The target was a DNA-binding HxlR family transcriptional regulator from Bacillales.

Target sequence: MKLKCSNFDMPCIESISEVLQFLSGKWTFLVITELLKEPQRFNQLRRNLGNVNTKGLTDTLRNLEQHQMIKRQVFPTVPVTVEYSITEKGQSFSSVFNEINRWKTEWESPSLPQLVEPHFIEG

Starting minibinder sequence: MSFEEKAEIFRRAADAARRQGDKEALKFIGDQAQDFLHEYIYENPPDDTDEFEELVDEIYRWAQ

Predicted complex (target, then binder):
């Protein structure tokens, strides 16, 4: 059942605030976009993000897992392989990012003749 | 084995590889240390790992 924020009452404000808080991490958006491409091991992800700080990336991954946006999987290889992948919940967040981009494009592209359809960015 | 005991093992291995000038061993040790650090922090927030993080940074600098 979906809840709409018609008047931004306190339950709606709290719901949106929780999402904004967990998205505030420095690497959160970039990790999500990388894992939308493919599952990745920690060092692969670190290198793909430009050799970012291990503590910061680890904190980001733990936070994303705690919010069920990603999952950590152990594969029975020799040696054991551990990978991070996007969940169904995390994959569905693309629509939120697309709407943010539509809003930004609509208000900050004053000369674009096609402001009506800013949704061509794949998420 | 404690975090400090494992960290010391990495330090000794890196020192030996550095004395041999073995850049490939240093890169391998660095990657293994990064995986170890990541797994430790993942399971043990909010632990203090600053000294080990500095060691990992040194290992990669020695491998350059």
């Amino acid at each position: 059942m979906k809840l709409k924020c018609s008047n931004f009452d306190m339950p709606c404000i709290e719901s949106i605030s929780e999402v904004l808080q967990f998205l505030s991490g420095k690497w959160t958006f970039l990790v999500i976009t990388e894992l939308l491409k493919e599952p990745q091991r920690f060092n692969q992800l670190r290198r793909n993000l430009g050799n970012v700080n291990t503590k910061g990336l680890t904190d980001t991954l733990r936070n994303l897992e705690q919010h069920q946006m990603i999952k950590r999987q152990v594969f029975p290889t020799v040696p054991v392989t551990v990978e991070y992948s996007i969940t169904e919940k995390g994959q569905s967040f693309s629509s939120v990012f697309n709407e943010i981009n539509r809003w930004k494009t609509e208000w900050e592209s004053p000369s674009l003749p096609q402001l009506v359809e800013p949704h061509f960015i794949e998420g | 084995m404690s975090f400090e005991e494992k960290a010391e093992i990495f330090r000794r291995a890196a020192d030996a590889a550095r004395r041999q000038g073995d850049k490939e061993a240093l890169k391998f040790i660095g990657d293994q240390a990064q995986d170890f650090l990541h797994e430790y922090i993942y399971e043990n927030p909010p632990d203090d790992t600053d000294e080990f993080e500095e060691l990992v940074d040194e290992i990669y600098r020695w491998a350059q």

All structures, and every gain, loss or lack of change in binding, were computational estimates rather than measurements.

## Round 1: Q34N and Y42W

The binder's Gln34 lay against target Arg46 and hydrogen-bonded to Thr54. Its Tyr42 contacted target Thr58, Arg62, Arg72 and Tyr84 and hydrogen-bonded to Glu65. For Q34N with Y42W, the predicted binding verdict was favorable, and this variant became the parent sequence.

Asn34 hydrogen-bonded to target Asn43, Arg46 and Thr54 and touched Phe42. Trp42 kept the tyrosine's packing partners, added target Leu61, packed against Glu65 and bonded through its backbone to Arg62. The shorter amide and broader ring may both have fitted better.

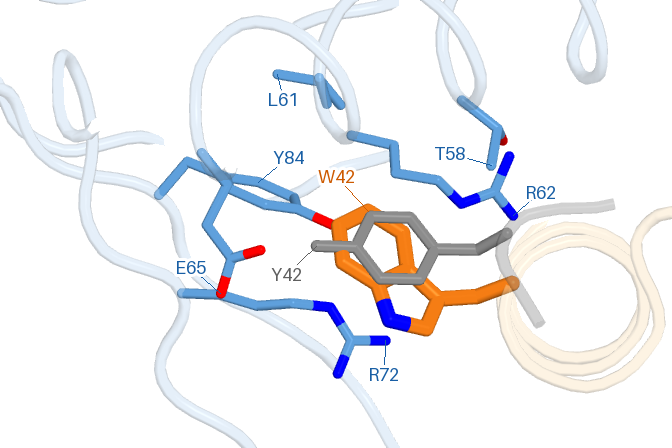
Y42W beside target Thr58, Leu61, Arg62, Glu65, Arg72 and Tyr84, with the old side chain gray, the new one orange and target residues blue. The close-ups each come from a single predicted structure, whose polar contacts are dashed; the text follows the consensus of the predictions, so the two can differ.

## Round 2: K27M, D35I, E39M and Y60W

In the binder, Lys27 sat near the target's like-charged Arg47, Asp35 hydrogen-bonded to target Asn43, Glu39 paired with target Arg72 and touched Val80, and Tyr60 met target Asn43 and Arg46. After these mutations, the modelled interface was plausibly more stable, and all four were kept.

Ile35 rested on target Phe42 and Asn43, Met39 on target Val80 and Val82, and Trp60 on target Arg46, while Met27 had no lasting contact. Covering nonpolar surface and relieving repulsion probably outweighed the lost polar bonds, although no single mutation could be credited.

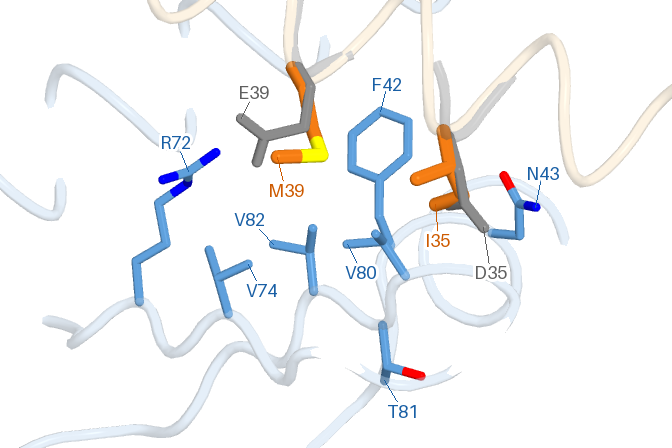
D35I and E39M with target Phe42, Asn43, Arg72, Val80 and Val82.

## Round 3: H38R and D57E

Binder His38 nestled among target Phe42, Thr58, Val82 and Tyr84, hydrogen-bonding to Thr58 and Tyr84. Binder Asp57 formed a salt bridge with target Arg46. In the prediction, the H38R/D57E variant seemed to bind far less strongly than the parent sequence, and it was dropped.

The variant could not be placed reliably on the target. A long, charged arginine may not have suited the site of the compact histidine ring, but the longer acid at 57 could also have contributed.

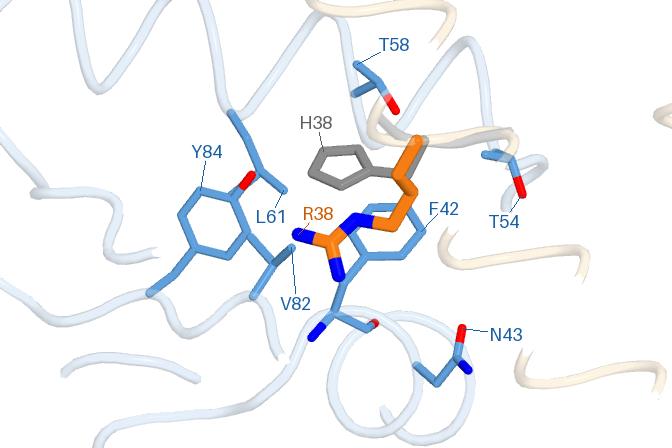
H38R laid onto the earlier pose, near target Phe42, Thr58, Val82 and Tyr84.

## Round 4: L37F

The binder's Leu37 leaned on target Thr54. Predicted binding after L37F was far worse than that of the parent sequence, so leucine stayed.

Phe37 met target Thr58 instead. Binder Asn34 lost its hydrogen bonds to target Arg46 and Thr54, and binder Asp31 lost its backbone bond to target Asn43. The rigid ring was probably too bulky to let the neighboring helix turns seat as before.

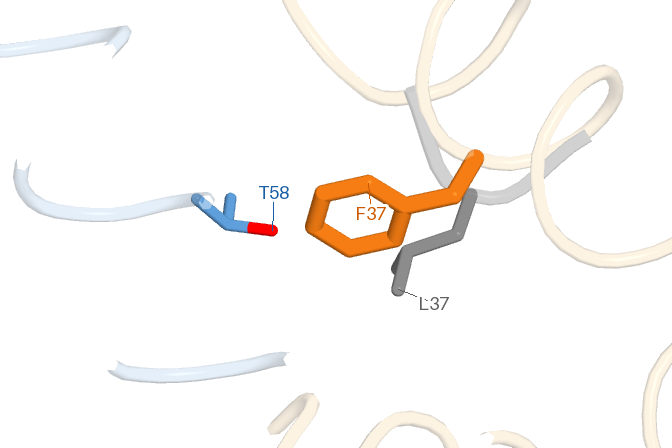
L37F and target Thr58, with the old binder laid onto the new pose.

## Round 5: N34L and E53P

Binder Asn34 hydrogen-bonded to target Asn43, Arg46 and Thr54. Binder Glu53, in helix 3, touched target Asn53 and Thr54 and bonded to the latter's backbone. Introduced together, N34L and E53P compromised the computed affinity, and neither was retained.

Leu34 only packed against target Arg46, Pro53 had no stable contact, and binder Ile35 and Trp60 lost target Phe42 and Arg46, respectively. Leucine's side chain cannot hydrogen-bond and proline tends to disrupt helices, so either could have been responsible.

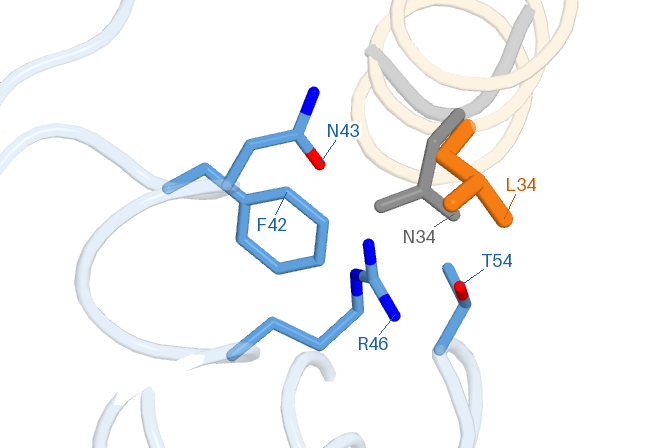
N34L among target Phe42, Asn43, Arg46 and Thr54.

## Round 6: L37S and M39L

On the binder, Leu37 covered target Thr54, and Met39 spanned target Val80 and Val82. The L37S/M39L variant was predicted to engage the target less strongly than the parent sequence did, and was set aside.

Ser37 only grazed target Thr54, Leu39 reached Val82 alone, and binder Asn34 lost its bond to target Arg46. Both replacements had less reach, which likely loosened the packing.

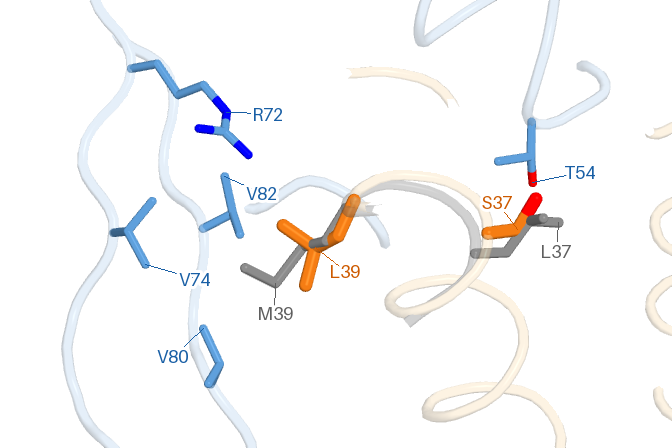
M39L and L37S with target Thr54, Arg72, Val74, Val80 and Val82.

## Round 7: E54A

Glu54, in the binder's helix 3, had no consistent contact with the target. For E54A, the computed verdict on binding was favorable, and the mutation joined the parent sequence.

Ala54 had no such contact either, so the interface did not explain the gain. Alanine's preference for helices may have steadied the binder.

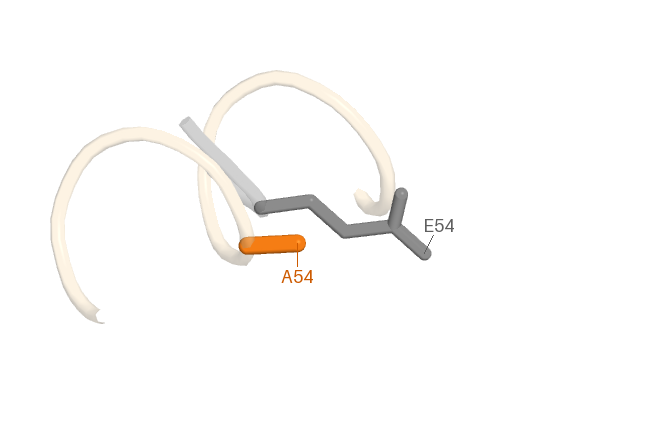
E54A, with no target residue close enough to draw.

## Round 8: F28V and T49R

Binder Phe28 brushed target Pro79, and Thr49, in a binder loop, lightly touched target Lys55. With F28V and T49R, the modelled interface appeared far less stable, and the parent sequence stood.

Val28 had no regular partner. Arg49 formed a salt bridge with target Asp59 but came close to the positive Lys55 and Arg62, while binder Asn34 lost its bonds to target Asn43 and Arg46. Intruding on this charged patch may have unsettled the fit, though the two mutations were not separated.

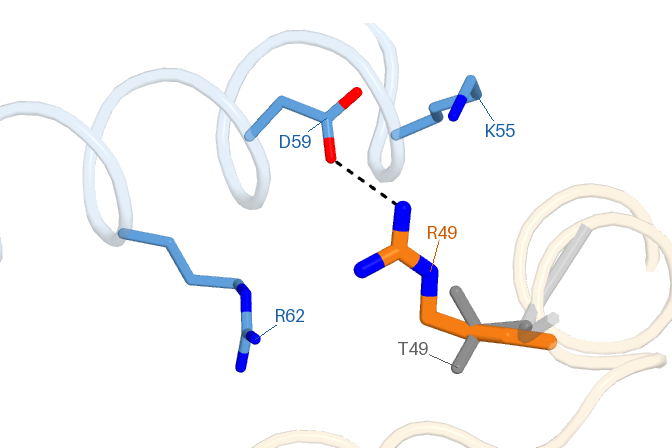
T49R near target Lys55, Asp59 and Arg62, with the old binder laid onto the new pose.

## Round 9: D31T and N34L

The backbone of binder Asp31 bonded to target Asn43, and binder Asn34 bonded to target Asn43, Arg46 and Thr54. As modelled, the D31T/N34L variant seemed to bind much less strongly than the parent sequence, and it was discarded.

Thr31 merely skimmed target Asn43 and Pro79. Leu34 lay against target Phe42 and Arg46, and binder Trp60 lost its hold on that arginine. The new packing apparently did not repay the missing hydrogen bonds.

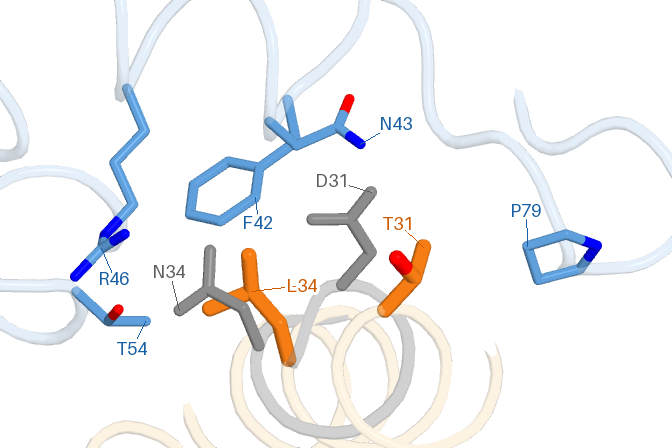
N34L and D31T with target Phe42, Asn43, Arg46, Thr54 and Pro79.

## Round 10: D57L

Asp57, in the binder's helix 3, made a salt bridge with target Arg46. Binding after D57L was expected to be far worse than that of the parent sequence, so aspartate remained.

The binder shifted, bringing Leu57 against target Pro79. Its Asn34, His38 and Ile41 lost interactions with target Arg46, Val82 and Thr54, respectively. This single mutation suggested that the charge pair helped orient the whole binder.

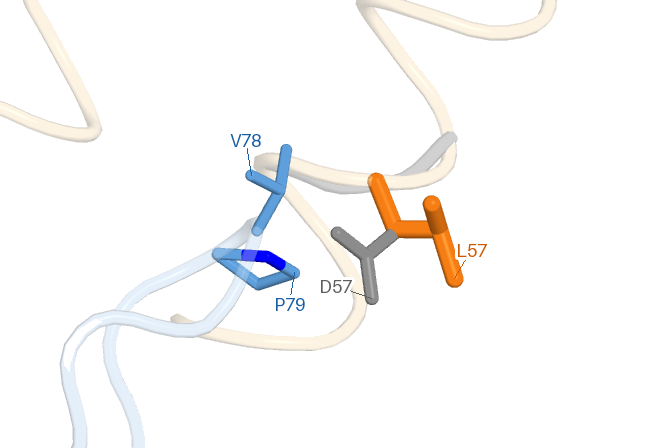
D57L near target Val78 and Pro79, with the old binder laid onto the new pose.

## Round 11: F28R and Q32N

Binder Phe28 made only glancing contact with target Pro79, while binder Gln32 rested against it. Introducing F28R and Q32N improved the predicted affinity, and both were carried forward.

Asn32 still lay on target Pro79, and Arg28 had no persistent contact, leaving the gain unexplained by the interface. A polar residue may simply have suited position 28 better than a little-used aromatic ring.

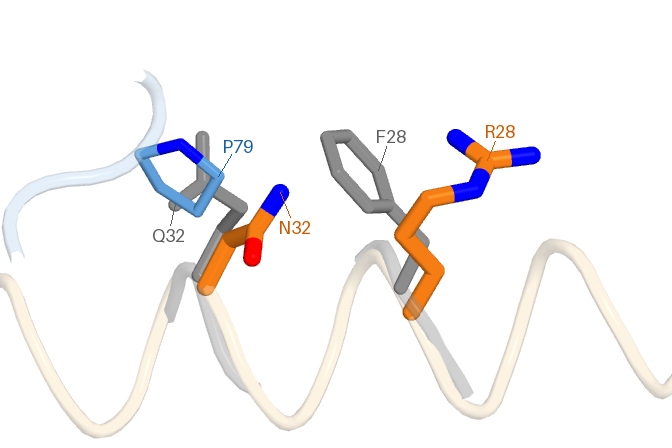
Q32N and F28R with target Pro79.

## Round 12: D31I and T49D

Binder Asp31 bonded through its backbone to target Asn43, and binder Thr49 just reached target Lys55. The D31I/T49D variant was computed to engage the target far less strongly than the parent sequence did, and was not kept.

No trustworthy binding geometry emerged, so contacts offered no explanation. Both charges had now fared poorly at binder position 49, but each alongside another mutation.

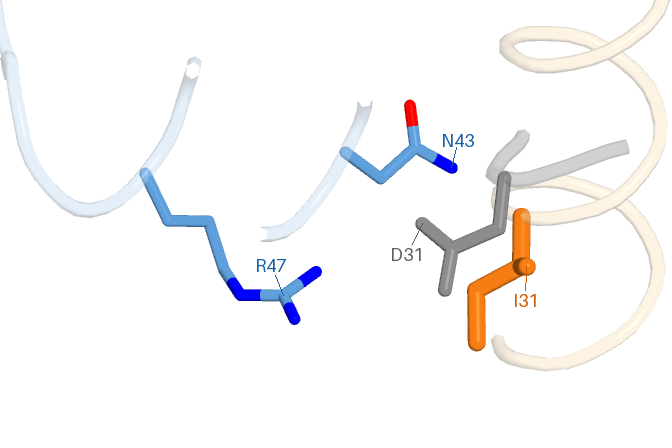
D31I laid onto the earlier pose, near target Asn43 and Arg47.

## Round 13: N34L and I41V

Binder Asn34 held its hydrogen bonds to target Asn43, Arg46 and Thr54, and binder Ile41 sat on target Thr54, Lys55 and Thr58. For N34L with I41V, the predicted binding verdict was unfavorable, leaving the parent sequence unchanged.

Leu34 touched target Phe42, Asn43, Arg46 and Thr54 without hydrogen-bonding. Val41 lost target Thr54 but gained a backbone bond to Arg62. Every variant with Leu34 had fallen behind, suggesting that the site preferred an amide, though N34L was never tested alone.

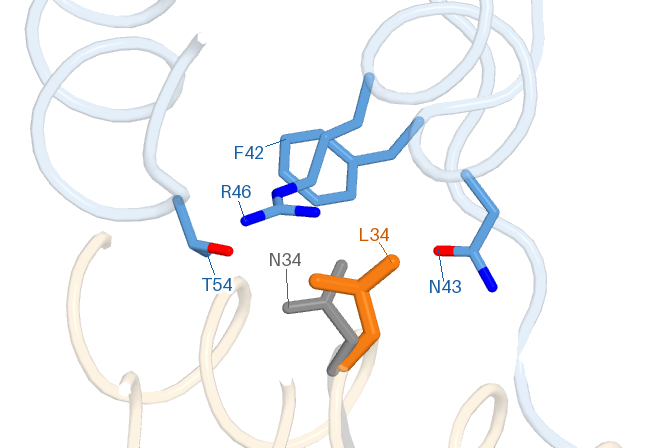
N34L beside target Phe42, Asn43, Arg46 and Thr54.

## Round 14: A13R and E51R

Neither Ala13, in the binder's helix 1, nor Glu51, in its helix 3, regularly touched the target. By prediction, the A13R/E51R variant seemed to bind about as strongly as the parent sequence, and it was not adopted.

Neither arginine found a lasting partner, which probably accounted for the neutral result.

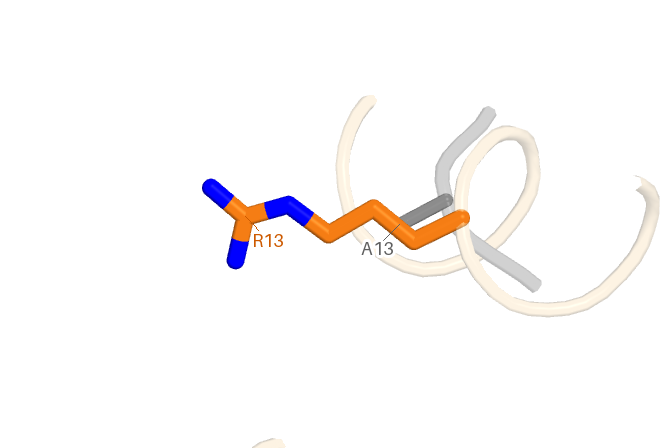
A13R, with no target residue near enough to show.

## Round 15: I35H and W42Y

Binder Ile35 lay on target Phe42 and Asn43, and binder Trp42 covered target Thr58, Leu61, Arg62, Glu65, Arg72 and Tyr84. After I35H and W42Y, the computed interface looked far less stable, and both were rejected.

His35 bonded to the backbone of target Val80 instead. Tyr42 regained its hydrogen bond to target Glu65 but missed Leu61, and binder Asn34 lost its bond to target Arg46. Polar bonds were probably a poor trade for nonpolar packing here.

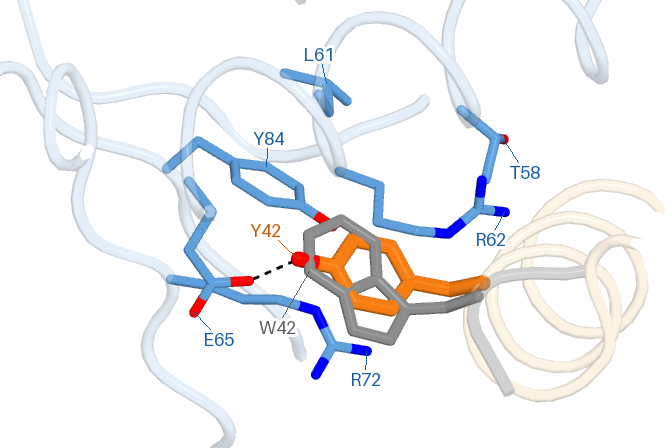
W42Y among target Thr58, Leu61, Arg62, Glu65, Arg72 and Tyr84.

## Round 16: A7R and E8Q

Ala7 and Glu8, in the binder's helix 1, had no sustained target contacts. Predicted binding after A7R and E8Q was better than that of the parent sequence, and both were kept.

Arg7 and Gln8 also stayed clear of the target, so contacts did not account for the gain. Altered surface charge was one possible cause.

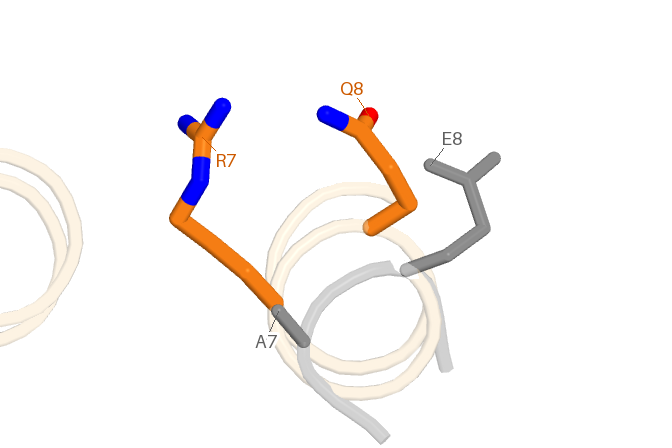
A7R and E8Q, with no target residue within drawing range.

## The resulting design and the target's preferences

The best design came from round 16 and carried A7R, E8Q, K27M, F28R, Q32N, Q34N, D35I, E39M, Y42W, E54A and Y60W. It was predicted to bind far better than the starting design, with a confidently modelled interface.

Final sequence: MSFEEKRQIFRRAADAARRQGDKEALMRIGDNANIFLHMYIWENPPDDTDEFEALVDEIWRWAQ

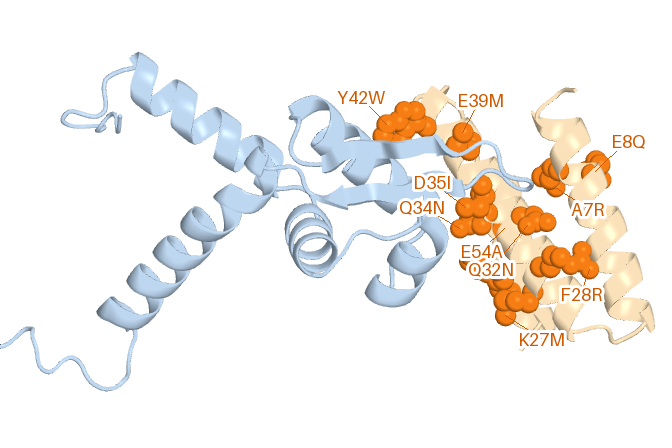
The final complex, with the target pale blue, the binder pale orange and side chains that differ from the start as orange spheres.

The predictions favored an interface carried by binder helix 2. Its polar anchors were a short amide at 34, bonding to target Asn43, Arg46 and Thr54, and histidine at 38, bonding to target Thr58 and Tyr84. Around them, the preferred binder residues were nonpolar and closely sized: Ile35, Leu37, Met39, Ile41 and the broad ring of Trp42. From helix 3, acids at 53 and 57 and tryptophan at 60 met target Arg46.

The predictions most clearly disfavored phenylalanine at binder position 37 and leucine in place of the acid at 57. With less certainty, because the mutations came in pairs, they also argued against leucine at 34, histidine at 35, arginine at 38, proline at 53, shorter side chains at 37, 39, 41 or 42, replacing Asp31, and adding a charge at 49.